Side-chain changes in a nanobody against TOM20

We start with a nanobody modelled against TOM20, a mitochondrial import receptor subunit, here from Pezizomycotina fungi.

Target sequence: MERAVKEEAEAQGAMQREVIKKVVQQAKDEGFPTDLEDKESYFMSQVAQGEALTGEDPIEAALCFYKALKVYPQPKDLISIYDKTVPKEVLEILAEMVALDAGLKLGTFTGEGAPAESHGVE

Starting nanobody: QVQLVESGGGLVQAGGSLRLSCAASRRDIELYAMAWFRQAPGKEREFVAKILIDNVFTTYGDSVKGRFTISRDNAEYLVYLQMDSLKPEDTAVYYCAAIPILRASNSAEKYDYWGQGTQVTVSS

Folding the sequences together gives this model.
Amino acid sequence: MERAVKEEAEAQGAMQREVIKKVVQQAKDEGFPTDLEDKESYFMSQVAQGEALTGEDPIEAALCFYKALKVYPQPKDLISIYDKTVPKEVLEILAEMVALDAGLKLGTFTGEGAPAESHGVE
Amino acid sequence: QVQLVESGGGLVQAGGSLRLSCAASRRDIELYAMAWFRQAPGKEREFVAKILIDNVFTTYGDSVKGRFTISRDNAEYLVYLQMDSLKPEDTAVYYCAAIPILRASNSAEKYDYWGQGTQVTVSS
Repeated sequence: MERAVKEEAEAQGAMQREVIKKVVQQAKDEGFPTDLEDKESYFMSQVAQGEALTGEDPIEAALCFYKALKVYPQPKDLISIYDKTVPKEVLEILAEMVALDAGLKLGTFTGEGAPAESHGVE
Repeated sequence: QVQLVESGGGLVQAGGSLRLSCAASRRDIELYAMAWFRQAPGKEREFVAKILIDNVFTTYGDSVKGRFTISRDNAEYLVYLQMDSLKPEDTAVYYCAAIPILRASNSAEKYDYWGQGTQVTVSS
């Protein structure tokens, strides 16, 4: 029983990591707005959705916060706000998403665990 | 609790300029989106402008777009509203408001904290 529970938890963790990789890559493939006005609208939509999903779907909530980071001009400032306002479960998932994106060089936020090499696509 | 104090209101002729300031009482004001609303006698409170963490992501009401500029100085805990090309229709009490950044909105009913307001009167 204890061994079966541990094995199931490890399998769920591995599956979650694969889902995170997939949704991050899908978001990159869909692209992000480049015009300033579209960035502002996108940012506000994504943070509103992320907050709404926090209690329901932590992976989707984290994805929304990740997408908002991609359009924000100074992502370190936004991360400081996330650290103070977003639940820890969502933050841990968000940290994994940020680690998959070399373009978001946030340092201390991604330094909690193993450093993310320029892992992912080259 | 955030306390907000507006200043800089007054009487100005049409076509003139005025700069409003909003001082915040808390050191963590950078965690808040800041906004200006205005209310003319007998009218509903109207969204004027809002600003997020920095001076890049700003939003304006249609009636003031191109004439008003919102900015913030987080180091001094200040938010400004620069009002240019003023019209008599801009006459109102102007209110500074704050809401946690992740819940930023153009709707007055969403805001948690409000100043007491400062009167702006634009004469023709």

Residues are numbered sequentially along each chain, without an antibody numbering scheme. The nanobody sits on a largely helical surface. From CDR2, its L52, I53 and F57 cover a patch that includes the target's F43, Y72, P73 and I81. From CDR3, L102 rests against the target's V47, F65 and Y82, while R103 pairs with the target's E51. L31, in CDR1, leans on the target's I81 and K84. All the structures and binding effects here are calculated, and it would take experiments to confirm them.

Mutant 1. S105P, in CDR3, is predicted to destabilize the complex relative to the starting design. The serine only grazes the target's M44, yet with proline the nanobody has no reliable placement. So light a contact hardly explains that; proline may restrict the backbone in a way this loop cannot accommodate.

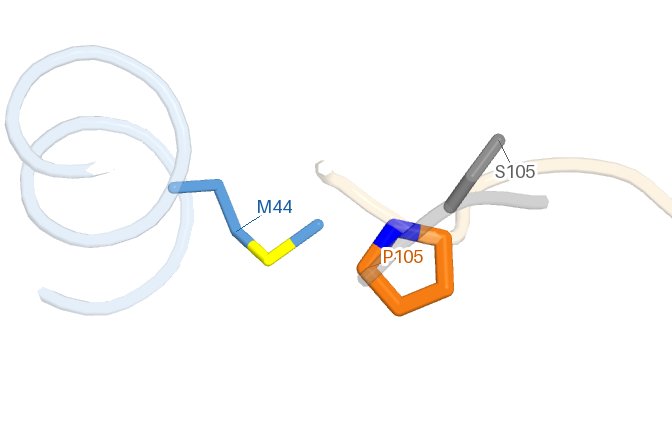
S105P beside the target's M44, with the old side chain in gray, the new one in orange and target residues in blue. In every panel, a dashed line is a polar contact in that particular model; only those that persist from model to model count as bonds in the text.

Mutant 2. R103K, also in CDR3, leaves predicted stability about the same. Arginine lies against the target's E51 and forms a salt bridge with it, whereas lysine keeps the charge but hardly reaches it. That particular bridge seems to contribute little, and we keep arginine.

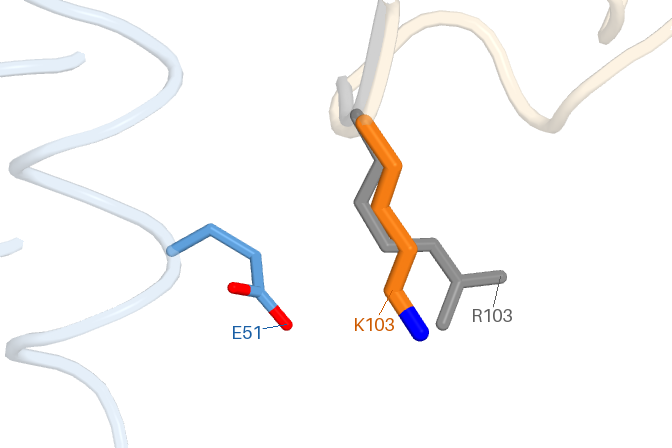
R103K and the target's E51.

Mutant 3. Next door, L102H is predicted to destabilize the complex. Leucine nestles among the target's V47, F65 and Y82, and with histidine the model finds no convincing pose. A polar ring is probably a poor match for these hydrophobic neighbours.

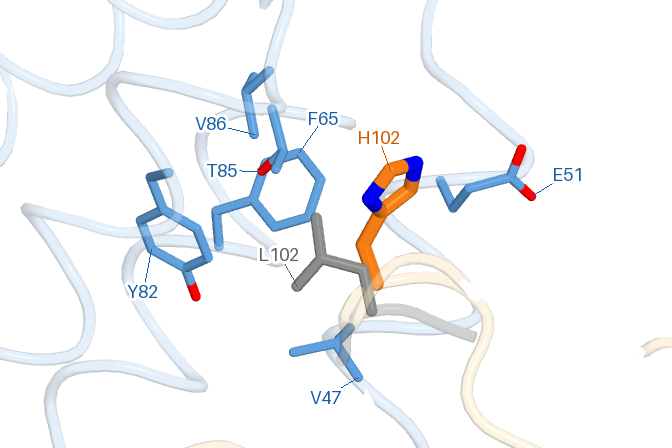
L102H with the target's V47, F65, Y82 and nearby residues.

Mutant 4. In CDR2, the change L52N is predicted to destabilize the complex. Leucine lies on the target's F43; with asparagine, the docking becomes uncertain. The two side chains are similar in size, so the likely problem is putting a polar amide against an aromatic ring.

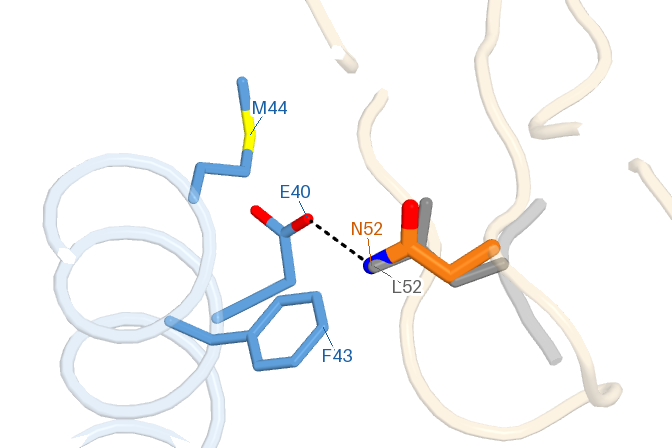
L52N near the target's E40, F43 and M44.

Mutant 5. I53P, in CDR2, is predicted to stabilize the complex greatly. Isoleucine fits against the target's Y72, L78 and I81, while proline only brushes Y72 and I81. Elsewhere, the nanobody's D54 loses a hydrogen bond to the target's Y72 but settles against P73, and the nanobody's I101 reaches the target's F43. Proline may favor a loop shape that seats the other residues better. This becomes the running best.

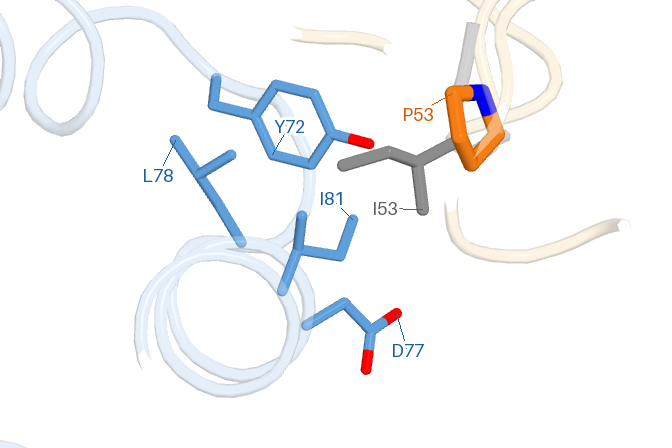
I53P among the target's Y72, D77, L78 and I81.

Mutant 6. V56G in CDR2 and K110E in CDR3 are together predicted to destabilize the complex severely, and no dependable pose remains. Valine covers the target's L36 and P73, whereas K110 has no lasting contact with the target. Glycine removes that hydrophobic cover and may loosen the loop, but this mutant cannot separate the two changes.

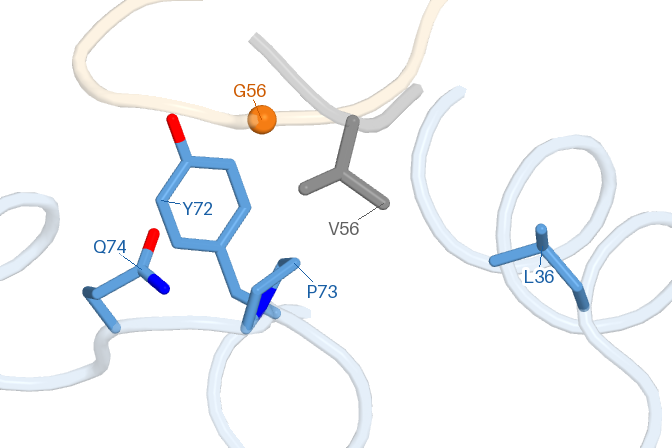
V56G with the target's L36, Y72, P73 and Q74.

Mutant 7. T59S in CDR2, combined with L102F in CDR3, is predicted to stabilize the complex by a large margin. Threonine's hydrogen bond to the target's E40 fades to a glancing contact with serine. Phenylalanine keeps leucine's partners on the target, V47, F65 and Y82, and extends to E51, T85 and V86. The nanobody's L31 also picks up the target's T85. A larger nonpolar ring filling the pocket is a plausible explanation, though neither change is tested alone. Both enter the running best.

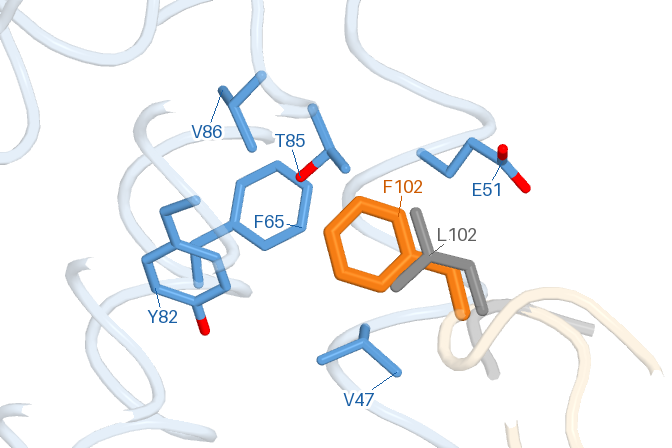
L102F among the target's V47, E51, F65, Y82, T85 and V86.

Mutant 8. With T58S, in CDR2, the complex is predicted to be about as stable as before. Threonine skims the target's E40, and the serine version makes a backbone hydrogen bond to it. The bond brings no evident benefit, so threonine stays.

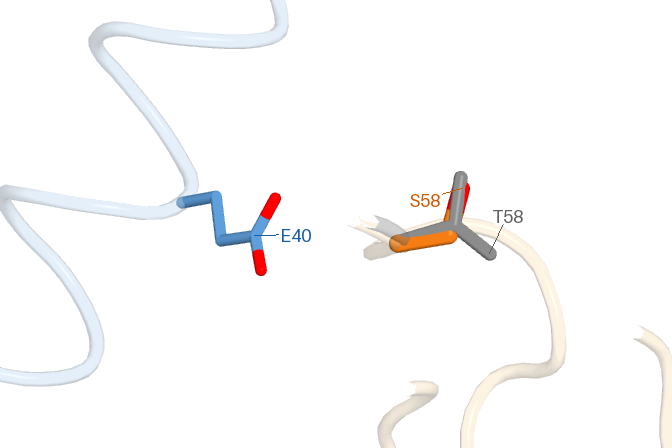
T58S beside the target's E40.

Mutant 9. K110E, now on its own, is predicted to destabilize the complex. Neither lysine nor glutamate holds a contact with the target, although the nanobody's L31 slips off the target's K84. The effect looks indirect, perhaps because added negative charge suits this acidic target poorly. The larger loss in mutant 6 suggests that V56G also did harm, although the backgrounds differ.

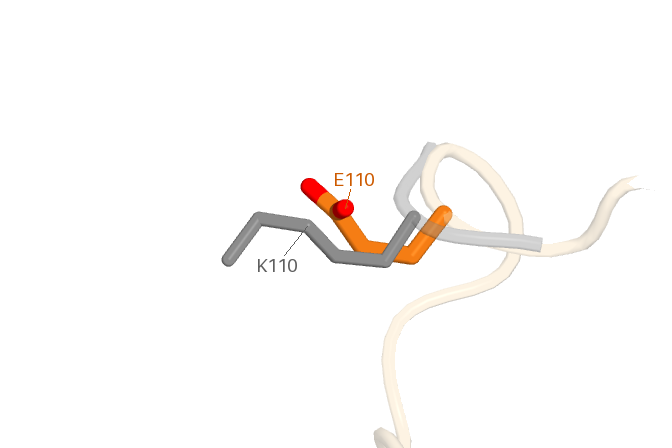
K110E, with no target residue close enough to be drawn.

Mutant 10. K50R, in CDR2, is predicted to stabilize the complex. In the running best, lysine forms a salt bridge with the target's E40. Arginine preserves the bridge and also lies against the target's M44, so its longer, flat-ended side chain appears to serve both neighbours. We carry R50 forward.

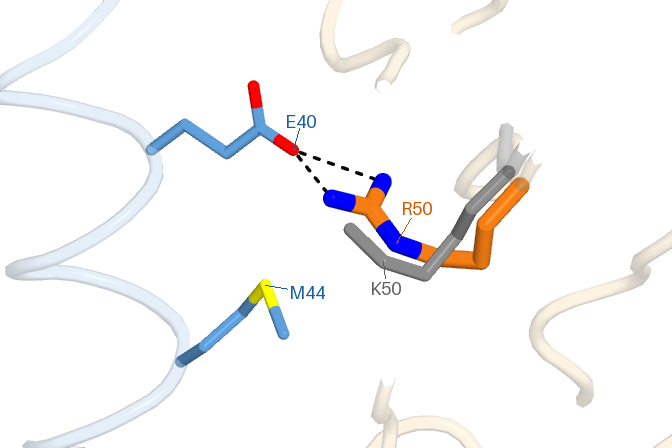
K50R with the target's E40 and M44.

Mutant 11. P100R, in CDR3, makes no appreciable difference to predicted stability. Neither residue engages the target consistently, and extra positive charge here offers no clear advantage. Proline stays.

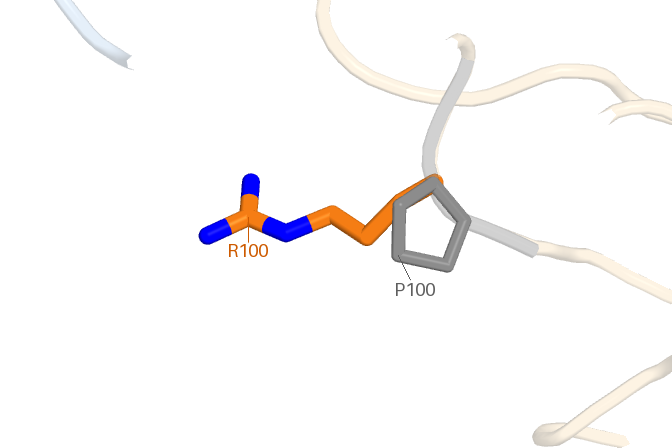
P100R, with no target residue near enough to show.

Mutant 12. T58S returns, now alongside R50, and is predicted to be roughly neutral. This time threonine and serine both just graze the target's E40. The hydrogen bond of mutant 8 does not recur, and the running best is unchanged.

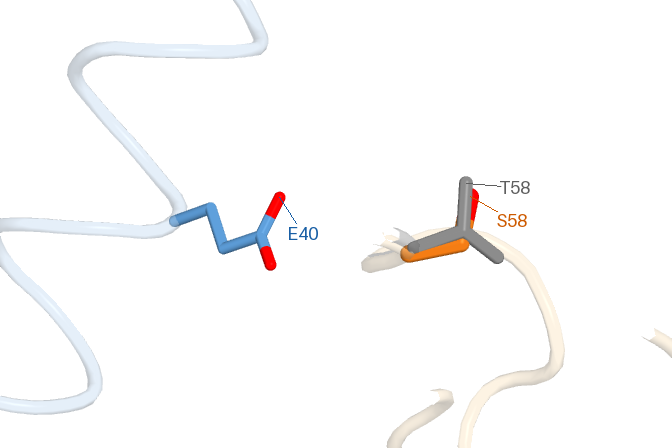
T58S and the target's E40.

Mutant 13. The CDR3 change S105L is predicted to destabilize the complex strongly. Leucine presses against the target's M44, which serine scarcely meets, and the nanobody's L52 gains contact with M44 too. These added contacts do not explain the loss. Taken with mutant 1, the result suggests that this position prefers a small, polar residue, perhaps to maintain the loop's shape.

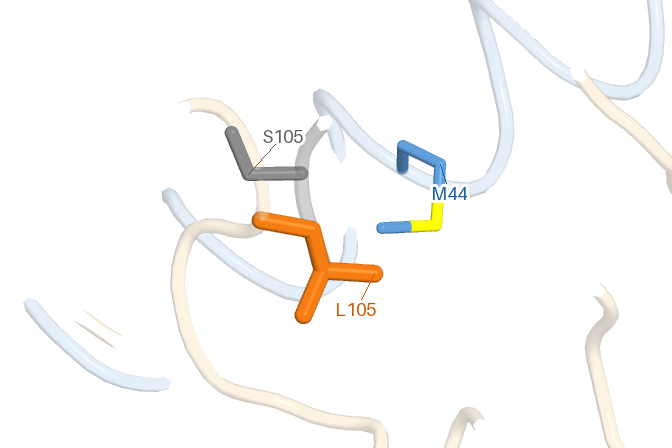
S105L beside the target's M44.

Mutant 14. For E30D, in CDR1, predicted stability hardly moves. Glutamate and aspartate both form a salt bridge with the target's K84, so either length seems to serve. We keep glutamate.

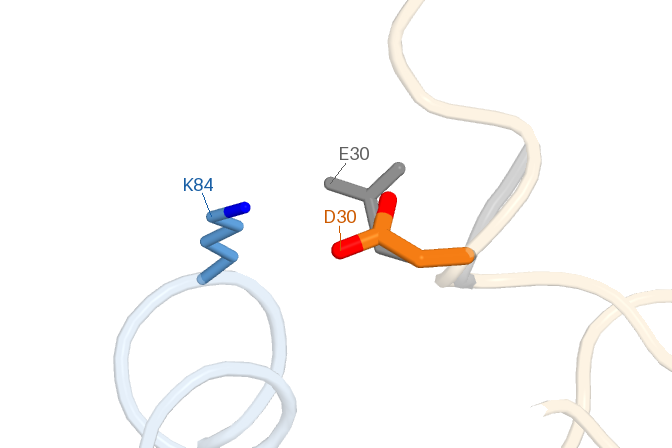
E30D and the target's K84.

Mutant 15. P53I, which restores the original CDR2 residue, is predicted to destabilize the complex. Where proline lightly meets the target's Y72, isoleucine regains close contact with Y72, L78 and I81, and the nanobody's E30 also reaches the target's I81. However, the nanobody's D54 loses its backbone hydrogen bond to the target's Y72 and its packing against Y72 and P73. It also ends up near the target's D77, which carries the same charge. This supports the inference that proline helps by positioning its neighbour.

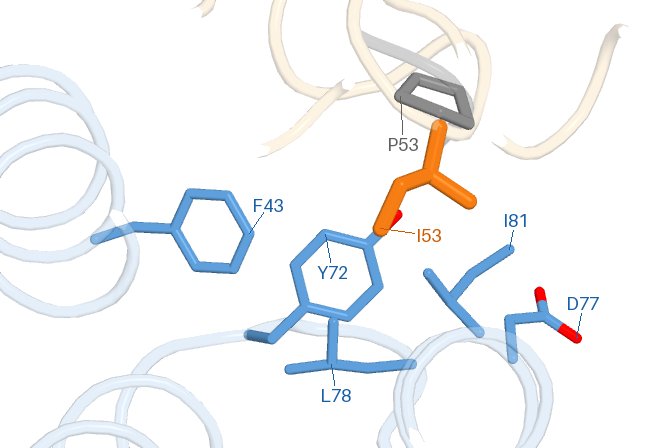
P53I with the target's F43, Y72, D77, L78 and I81.

The best design overall is mutant 10, carrying K50R, I53P, T59S and L102F. Its complex is predicted to be far more stable than the starting one, and its interface is modelled with confidence.

Final nanobody: QVQLVESGGGLVQAGGSLRLSCAASRRDIELYAMAWFRQAPGKEREFVARILPDNVFTSYGDSVKGRFTISRDNAEYLVYLQMDSLKPEDTAVYYCAAIPIFRASNSAEKYDYWGQGTQVTVSS

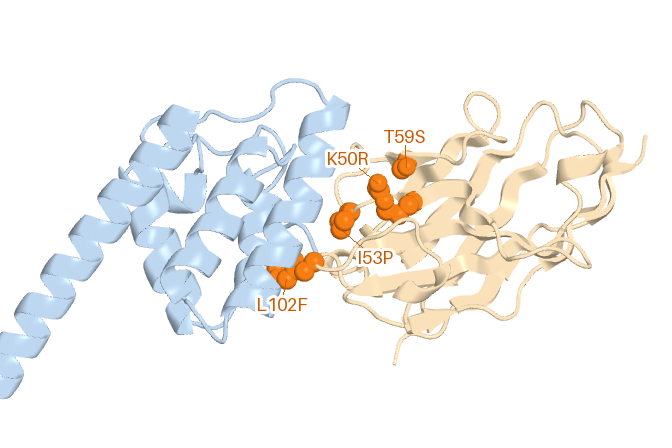
The whole final complex, with the target in pale blue, the nanobody in pale orange and the side chains that differ from the start as orange spheres.

So what does this target want? The predictions favor hydrophobic cover across its helices and adjoining loop. The nanobody's L52 and I101 meet the target's F43, its V56 and F57 cover the target's L36 and P73, and its L31 rests on the target's I81 and T85. Nanobody position 102 suits a nonpolar side chain against the target's V47, F65 and Y82, with phenylalanine favored in combination with S59. Proline is preferred at 53, apparently to hold D54 against the target's Y72 and P73.

Among the charged positions, the predictions favor arginine at 50, reaching the target's E40 and M44. They accept either acidic residue at 30, opposite the target's K84, and either arginine or lysine at 103, near the target's E51. They argue against asparagine at 52, histidine at 102, proline or leucine at 105, glutamate at 110 and, less certainly, glycine at 56.